User: The target is the outer membrane lipoprotein chaperone LolA from Pseudoalteromonas.

Target sequence: MKKLVLALSMISIFGAVHVQAKPEDVASLKAKLSEMKTYSAQFVQTVDDEQGTRVMEGKGKLLLESPLKMRWEQQEPDETLFVSNGKQGFYFDSFAEQVTVMDSAKLVEQTPFVLLTSTQSESWLRYDVTKEKSTYVITPITQGDSQVERLVVAFDDTGILKSVVLTDVSGQRSTYDFFEVKTNLTIPQSNFNFTIPEGVFVDDQTPSE

Starting minibinder sequence: SQKEEARRVISRKPREFQPFLARQRAARRAERGDDDDDDDAIIDMMLIFIFLTFLNYKMYELYKKLRARE

Computed backbone of the complex, before any changes:
Amino acid sequence: MKKLVLALSMISIFGAVHVQAKPEDVASLKAKLSEMKTYSAQFVQTVDDEQGTRVMEGKGKLLLESPLKMRWEQQEPDETLFVSNGKQGFYFDSFAEQVTVMDSAKLVEQTPFVLLTSTQSESWLRYDVTKEKSTYVITPITQGDSQVERLVVAFDDTGILKSVVLTDVSGQRSTYDFFEVKTNLTIPQSNFNFTIPEGVFVDDQTPSE
Amino acid sequence: SQKEEARRVISRKPREFQPFLARQRAARRAERGDDDDDDDAIIDMMLIFIFLTFLNYKMYELYKKLRARE
């Protein structure tokens, strides 16, 4: 009888330890991101397969302005453009000659990591966030709910975002390396406006309200 | 045609997340309080960036297949 009681007590203690997440690492990541009101960079993209073989290289430009303003120009291998003006996002694919219109606030909700925007301590228990030096590793605990296995966000010694690495569930790794970075400079607002070209197909996925 | 195939892939990708996103929105709504003053706008844009990387890579895979047919 005494041995069984002791075993149950030890199991309870270990269970309580495993429930703790790392809220300080989430808060640290949010703090670094909140230091930037604007962000301007060029990027190189690489994709490696599960075996480490390079399968794609690309490049482009990224402009961000709080809140919800974004310009993402993919220049190689195929030309695409995404622009958010703070209300609507426009995804333009040159080959398809299509613009897809999306609600910018709803796009945040479409990501596998949307619960990171919550202040509730219990909500991000679905993610393991760890920090090593200036690098953050983010993994969803419930693997069946996400096409993303791992997200790595890295900052330089001055706190500026320098890279993002995304690993999908197939083991493919997409790396974005940012260079010529400028933060907290004024970005001309015309960069966040998009005019739908004549003759393109428009797929409007915004709510009708 | 190759354009129509590309358009179907682009349009389907956002809709393929709809059942997942509906569950996520319900959970997020239940967890938000009235006094939540979270305005981390850059993290929201990072999340949009992450979502769009899936679409961009899916389009690359398609265009690689289409070029191989020619």

Advisor: All structures and binding changes here are computed predictions for each variant, not measurements.

User: What does Y57W do to the binder's affinity for the target?

Advisor: It lowers predicted affinity. Y57, on the binder's second helix, rests against the target's V47, M56 and Q172 and hydrogen bonds to Q172. Tryptophan is bulkier and lacks the hydroxyl, so it may fit poorly, though the variant cannot be placed reliably enough to tell. The starting sequence remains the working design.

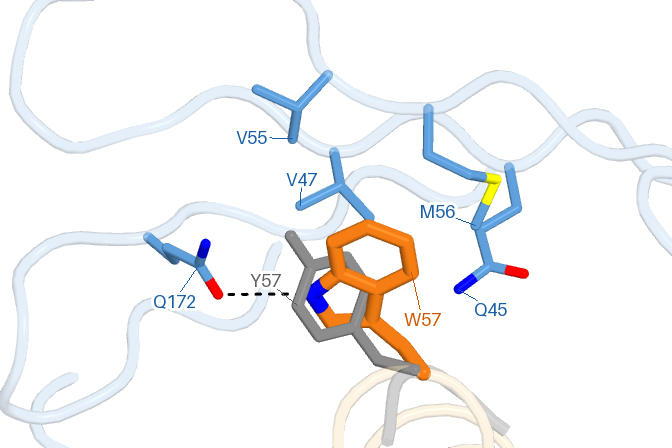
Y57W near the target's V47, M56 and Q172, with the old side chain gray, the new one orange and target residues blue. In every panel, a dashed line is a polar contact in that particular model; the text counts only contacts that most of the models share.

User: True or false: F51L/R67D would cost the binder some of its binding.

Advisor: True, predicted binding falls. On the second helix, F51 lies against the target's L107 and Q110, and R67 forms a salt bridge with its D78. Leucine offers less surface, and aspartate would put like charges together. Either could be responsible, and the new binding geometry is uncertain.

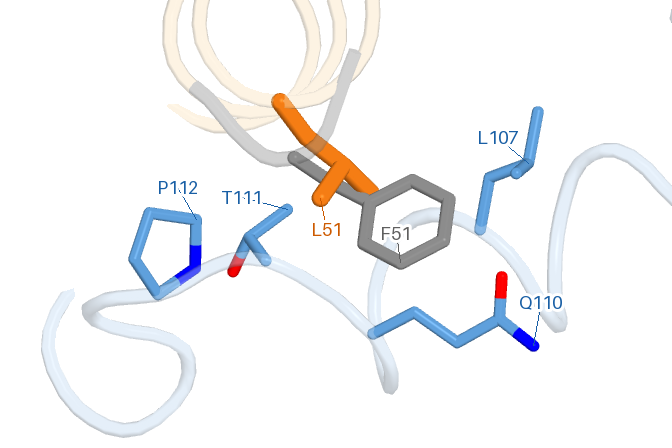
F51L near the target's L107, Q110, T111 and P112.

User: Does R28E leave the binder's affinity intact?

Advisor: Yes, predicted affinity is about the same. R28, on the first helix, touches the target's V114 and hydrogen bonds to T117, whereas glutamate only grazes L115. Other contacts come and go, including a new one between binder D40 and target K30. The arginine's contacts seem dispensable, but with no clear gain the working design keeps R28.

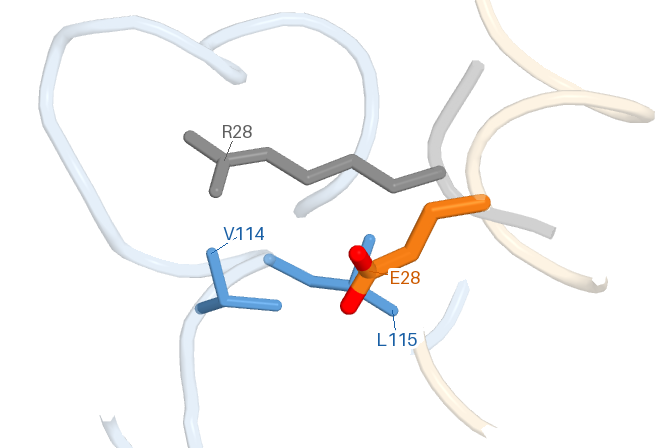
R28E near the target's V114 and L115, with the old binder overlaid on the new pose.

User: Does R15K make the binder stick better?

Advisor: No, modelled binding stays roughly where it was. R15, on the first helix, only brushes the target's D203 and Q205, and lysine makes no lasting contact. Binder S11 and N56 each lose a hydrogen bond, with little apparent cost. Exchanging positive side chains at the interface's edge probably matters little, and R15 stays.

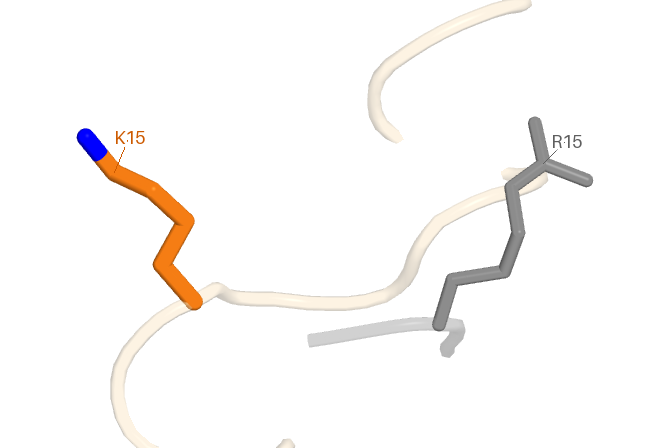
R15K, with the old binder overlaid on the new pose and no target residue near enough to draw.

User: I only have budget for variants that improve binding. Does L47V/R67A qualify?

Advisor: It doesn't; predicted binding goes down. L47, on the second helix, meets the target's T111 and F113, which the shorter valine may not reach. Alanine at 67 cannot form the salt bridge with target D78. No dependable pose emerges, and the two effects cannot be separated.

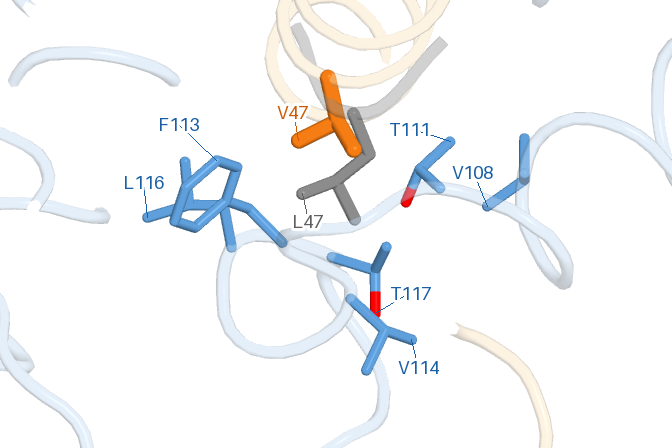
L47V near the target's T111, F113 and V114.

User: How does F20I/E61F affect affinity?

Advisor: It lowers predicted affinity. F20, on the first helix, sits against the target's P112 and D145, while E61, on the second, scarcely reaches Q172. Isoleucine gives up a flat ring that suits packing against proline, and phenylalanine may leave a greasy group exposed at 61. Both explanations are tentative, since the variant's placement is unresolved.

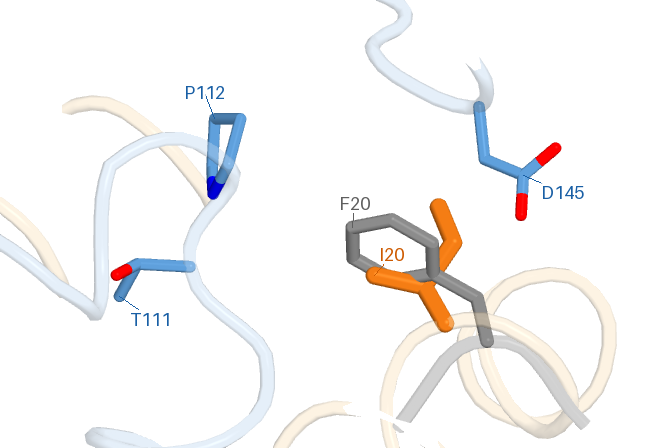
F20I near the target's T111, P112 and D145.

User: True or false: A6S/R7F would weaken binding.

Advisor: True, according to the prediction. On the first helix, A6 touches the target's F95, while R7 hydrogen bonds to the backbone of A96 and E97 and lies along Q98 and F201. Phenylalanine cannot donate those bonds, and serine brings a polar group beside a ring. Without a trustworthy pose or single substitutions, neither can be singled out.

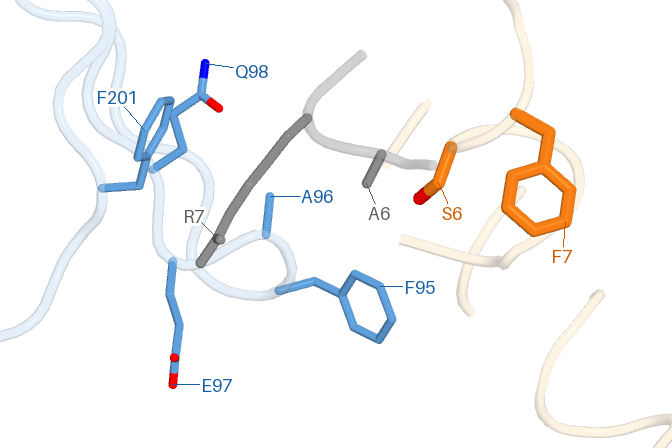
A6S/R7F near the target's F95, A96, E97, Q98 and F201, with the variant overlaid on the earlier pose.

User: Is affinity preserved with M45F?

Advisor: No, predicted affinity drops. M45, on the second helix, nestles among the target's L64, E65, S66, L68 and K69. Methionine can bend to follow an uneven surface, and a rigid ring may be unable to, although the model finds no convincing arrangement that shows this.

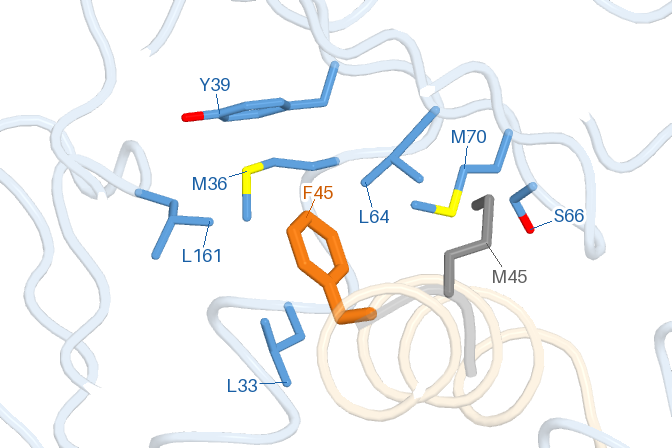
M45F near the target's L33, M36, L64, S66 and M70.

User: Would R7N/F51Y help the binder hold on to the target?

Advisor: No, it makes predicted binding worse. Asparagine is probably too short to reproduce R7's bonds to the target's A96 and E97 backbone, and tyrosine adds a hydroxyl where F51 meets target L107 and Q110. The pose is uncertain. Both positions have now appeared in two weaker designs, but never alone.

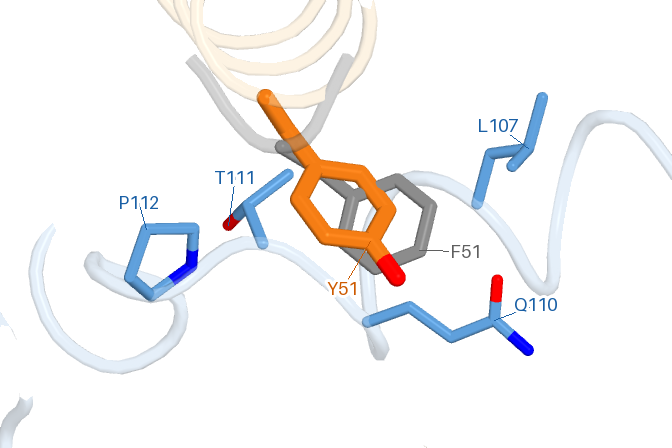
F51Y near the target's L107, Q110, T111 and P112.

User: If I pay only for improved binding, does M45R qualify?

Advisor: It doesn't; computed binding goes down, with no reliable pose. Arginine is flexible, but it brings a charge to where methionine touches the target's L64 and L68. Taken with M45F, this suggests that the site prefers a side chain that is both pliable and nonpolar.

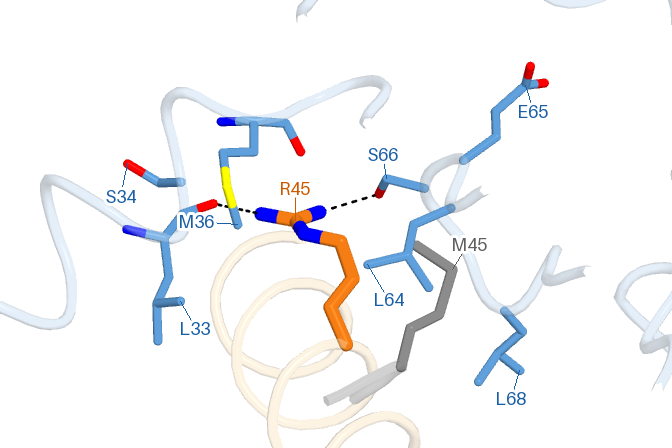
M45R near the target's L33, L64, E65, S66 and L68.

User: What happens to affinity with L21R?

Advisor: Predicted affinity falls. L21, on the first helix, leans on the target's E109 and Q110. Arginine might seem a natural partner for E109, but binder R25 already pairs with it, so another positive charge may not repay the lost leucine packing. The variant's position is too uncertain to confirm that.

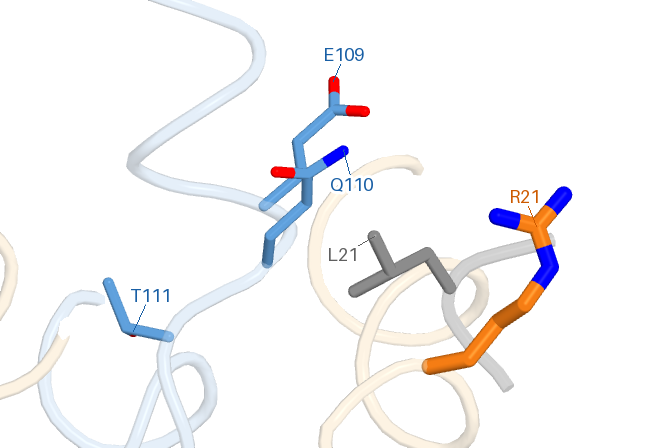
L21R near the target's E109, Q110 and T111.

User: True or false: I10N/L47T would give up some binding.

Advisor: True, the model predicts a loss and settles on no clear pose. I10, on the first helix, packs against the target's Y91 and D93, and L47 against its T111 and F113. Both replacements are more polar and may sit poorly beside those aromatic rings, but their separate contributions are unknown.

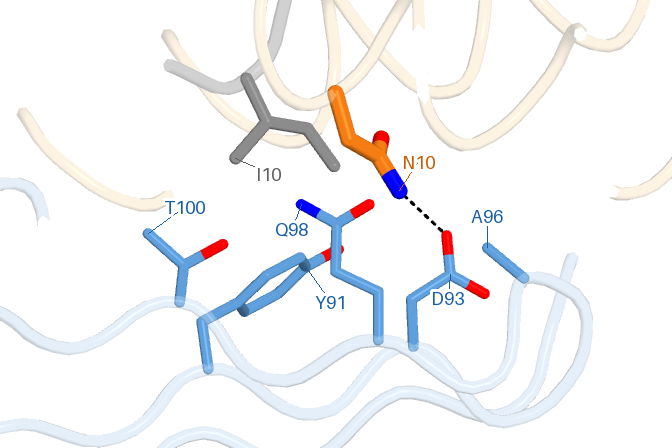
I10N near the target's Y91, D93, Q98 and T100.

User: Does affinity survive L52V?

Advisor: Predicted affinity actually increases, and by a lot. L52, on the second helix, contacts the target's W72 and F82, and valine keeps both partners. Elsewhere, binder F17, D39 and I42 gain contacts with target Q110, K30 and S34 respectively, while a few others disappear. The smaller side chain may let the helix seat more comfortably, though the contacts alone don't explain so large a gain. The L52V variant becomes the working design.

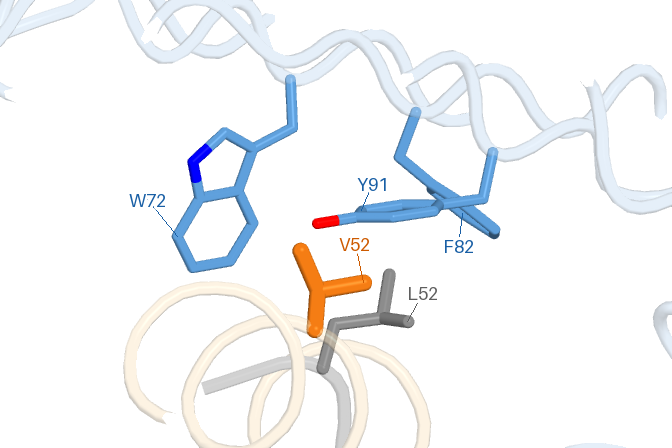
L52V near the target's W72, F82 and Y91.

User: Does adding E61Y give tighter binding?

Advisor: No, predicted binding is far worse, and the binder can no longer be placed with confidence. E61 has no persistent target contact in the working design, so lost contacts don't account for this. The earlier design containing E61F also fared worse, hinting that a ring here disturbs the binder or its seating. E61 stays.

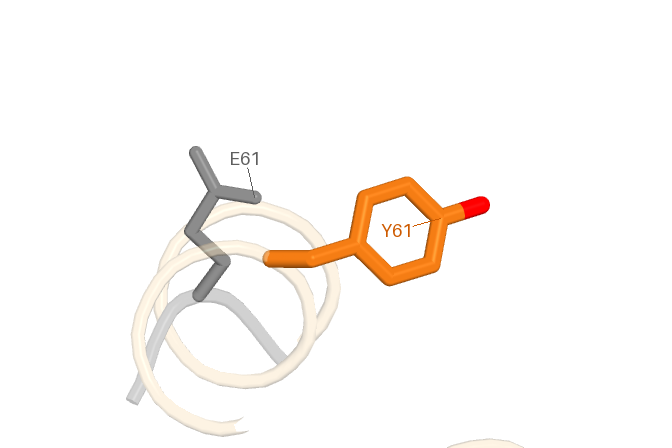
E61Y, with no target residue near enough to draw.

User: With a budget reserved for gains in binding, does P14F/R15Y make the cut?

Advisor: It does; predicted binding rises sharply. On the first helix, P14 touches the target's Q205, while R15 has no stable partner. Now F14 packs against the target's Y91, T100 and M102, and Y15 hydrogen bonds through its backbone to Q205. The pose shifts, with binder F17 and Q18 also reaching M102, and F17 and L21 losing contacts with target Q110 and E109. The ring at 14 plausibly covers a largely nonpolar patch, and removing proline may steady the helix, but neither substitution can take sole credit. Both join L52V in the working design.

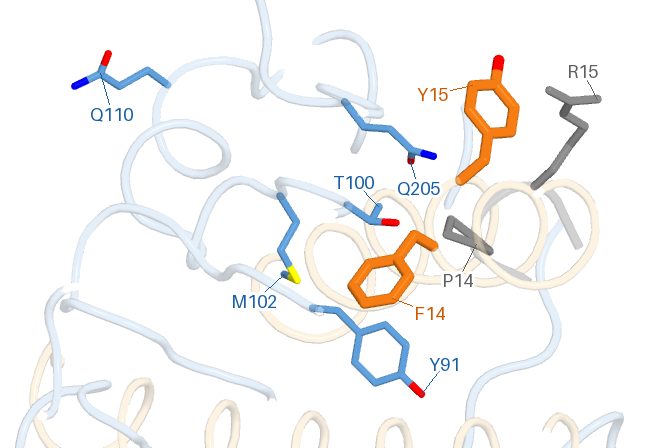
P14F/R15Y near the target's Y91, T100, M102 and Q205.

User: What effect does Y60F have on affinity?

Advisor: Nothing meaningful; predicted affinity holds steady. Y60, on the second helix, hydrogen bonds to the target's V55 backbone and rests on M56 and P77. Phenylalanine loses the bond but keeps the packing, and binder T53 gains a contact with target L166. The ring seems to matter more than the hydroxyl. The working design retains Y60.

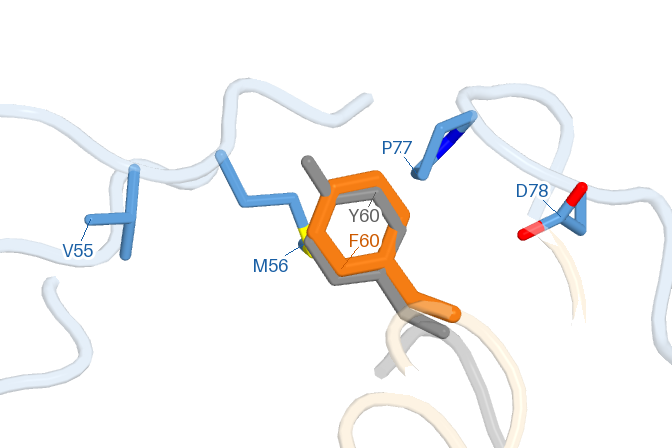
Y60F near the target's V55, M56, P77 and D78.

User: True or false: I42V would cost some binding.

Advisor: False; predicted binding is retained at about the same level. I42, early in the second helix, touches the target's L33 and S34, and valine keeps only L33. Binder R25 and T53 pick up contacts with target A105 and L166. A slightly smaller nonpolar residue appears sufficient but brings no clear advantage, so I42 stays.

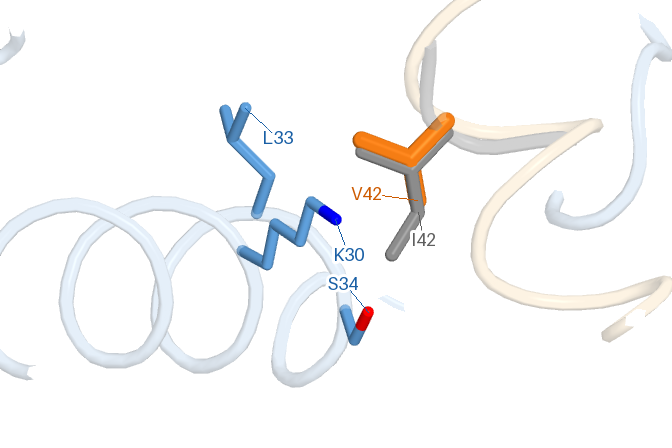
I42V near the target's K30, L33 and S34.

User: Which design is best overall, and what does this target want from a binder?

Advisor: The best is P14F/R15Y/L52V, with a confidently modelled interface and predicted binding far better than the starting design's.

Final sequence: SQKEEARRVISRKFYEFQPFLARQRAARRAERGDDDDDDDAIIDMMLIFIFVTFLNYKMYELYKKLRARE

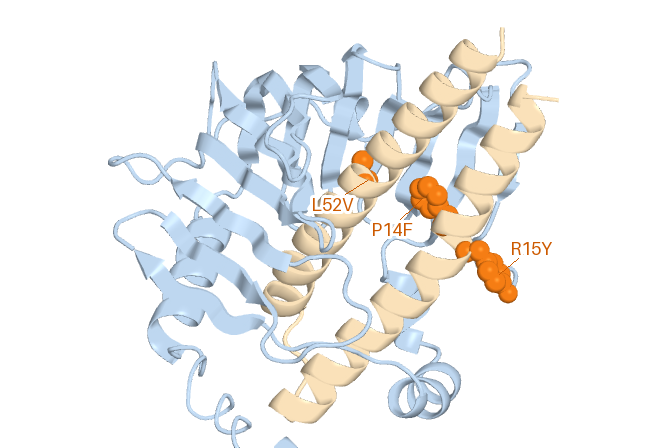
The whole final complex, with the target pale blue, the binder pale orange and side chains that differ from the start as orange spheres.

The predictions favor a largely nonpolar face on the binder's second helix. It needs a compact residue such as V52 against the target's W72 and F82, flanked by binder I48 and F49, and a flexible, uncharged M45 against target L64 and L68. Further along, they favor tyrosine at 57, bonding to target Q172, and a ring at 60 over target M56 and P77, with the hydroxyl optional. Position 42 accepts isoleucine or valine.

On the first helix, they favor F14 together with Y15, placing the phenylalanine on the target's Y91, T100 and M102. Binder R7's backbone bonds, I10's packing on target Y91 and, on the second helix, R67's salt bridge to target D78 all persist and look worth keeping, although these residues were changed only in pairs. The same caveat applies to F20, L47 and F51, which are not among the final design's main contacts.

The predictions argue against tryptophan at 57, phenylalanine or arginine at 45, arginine at 21 and an aromatic ring at 61, even though that position has little contact with the target.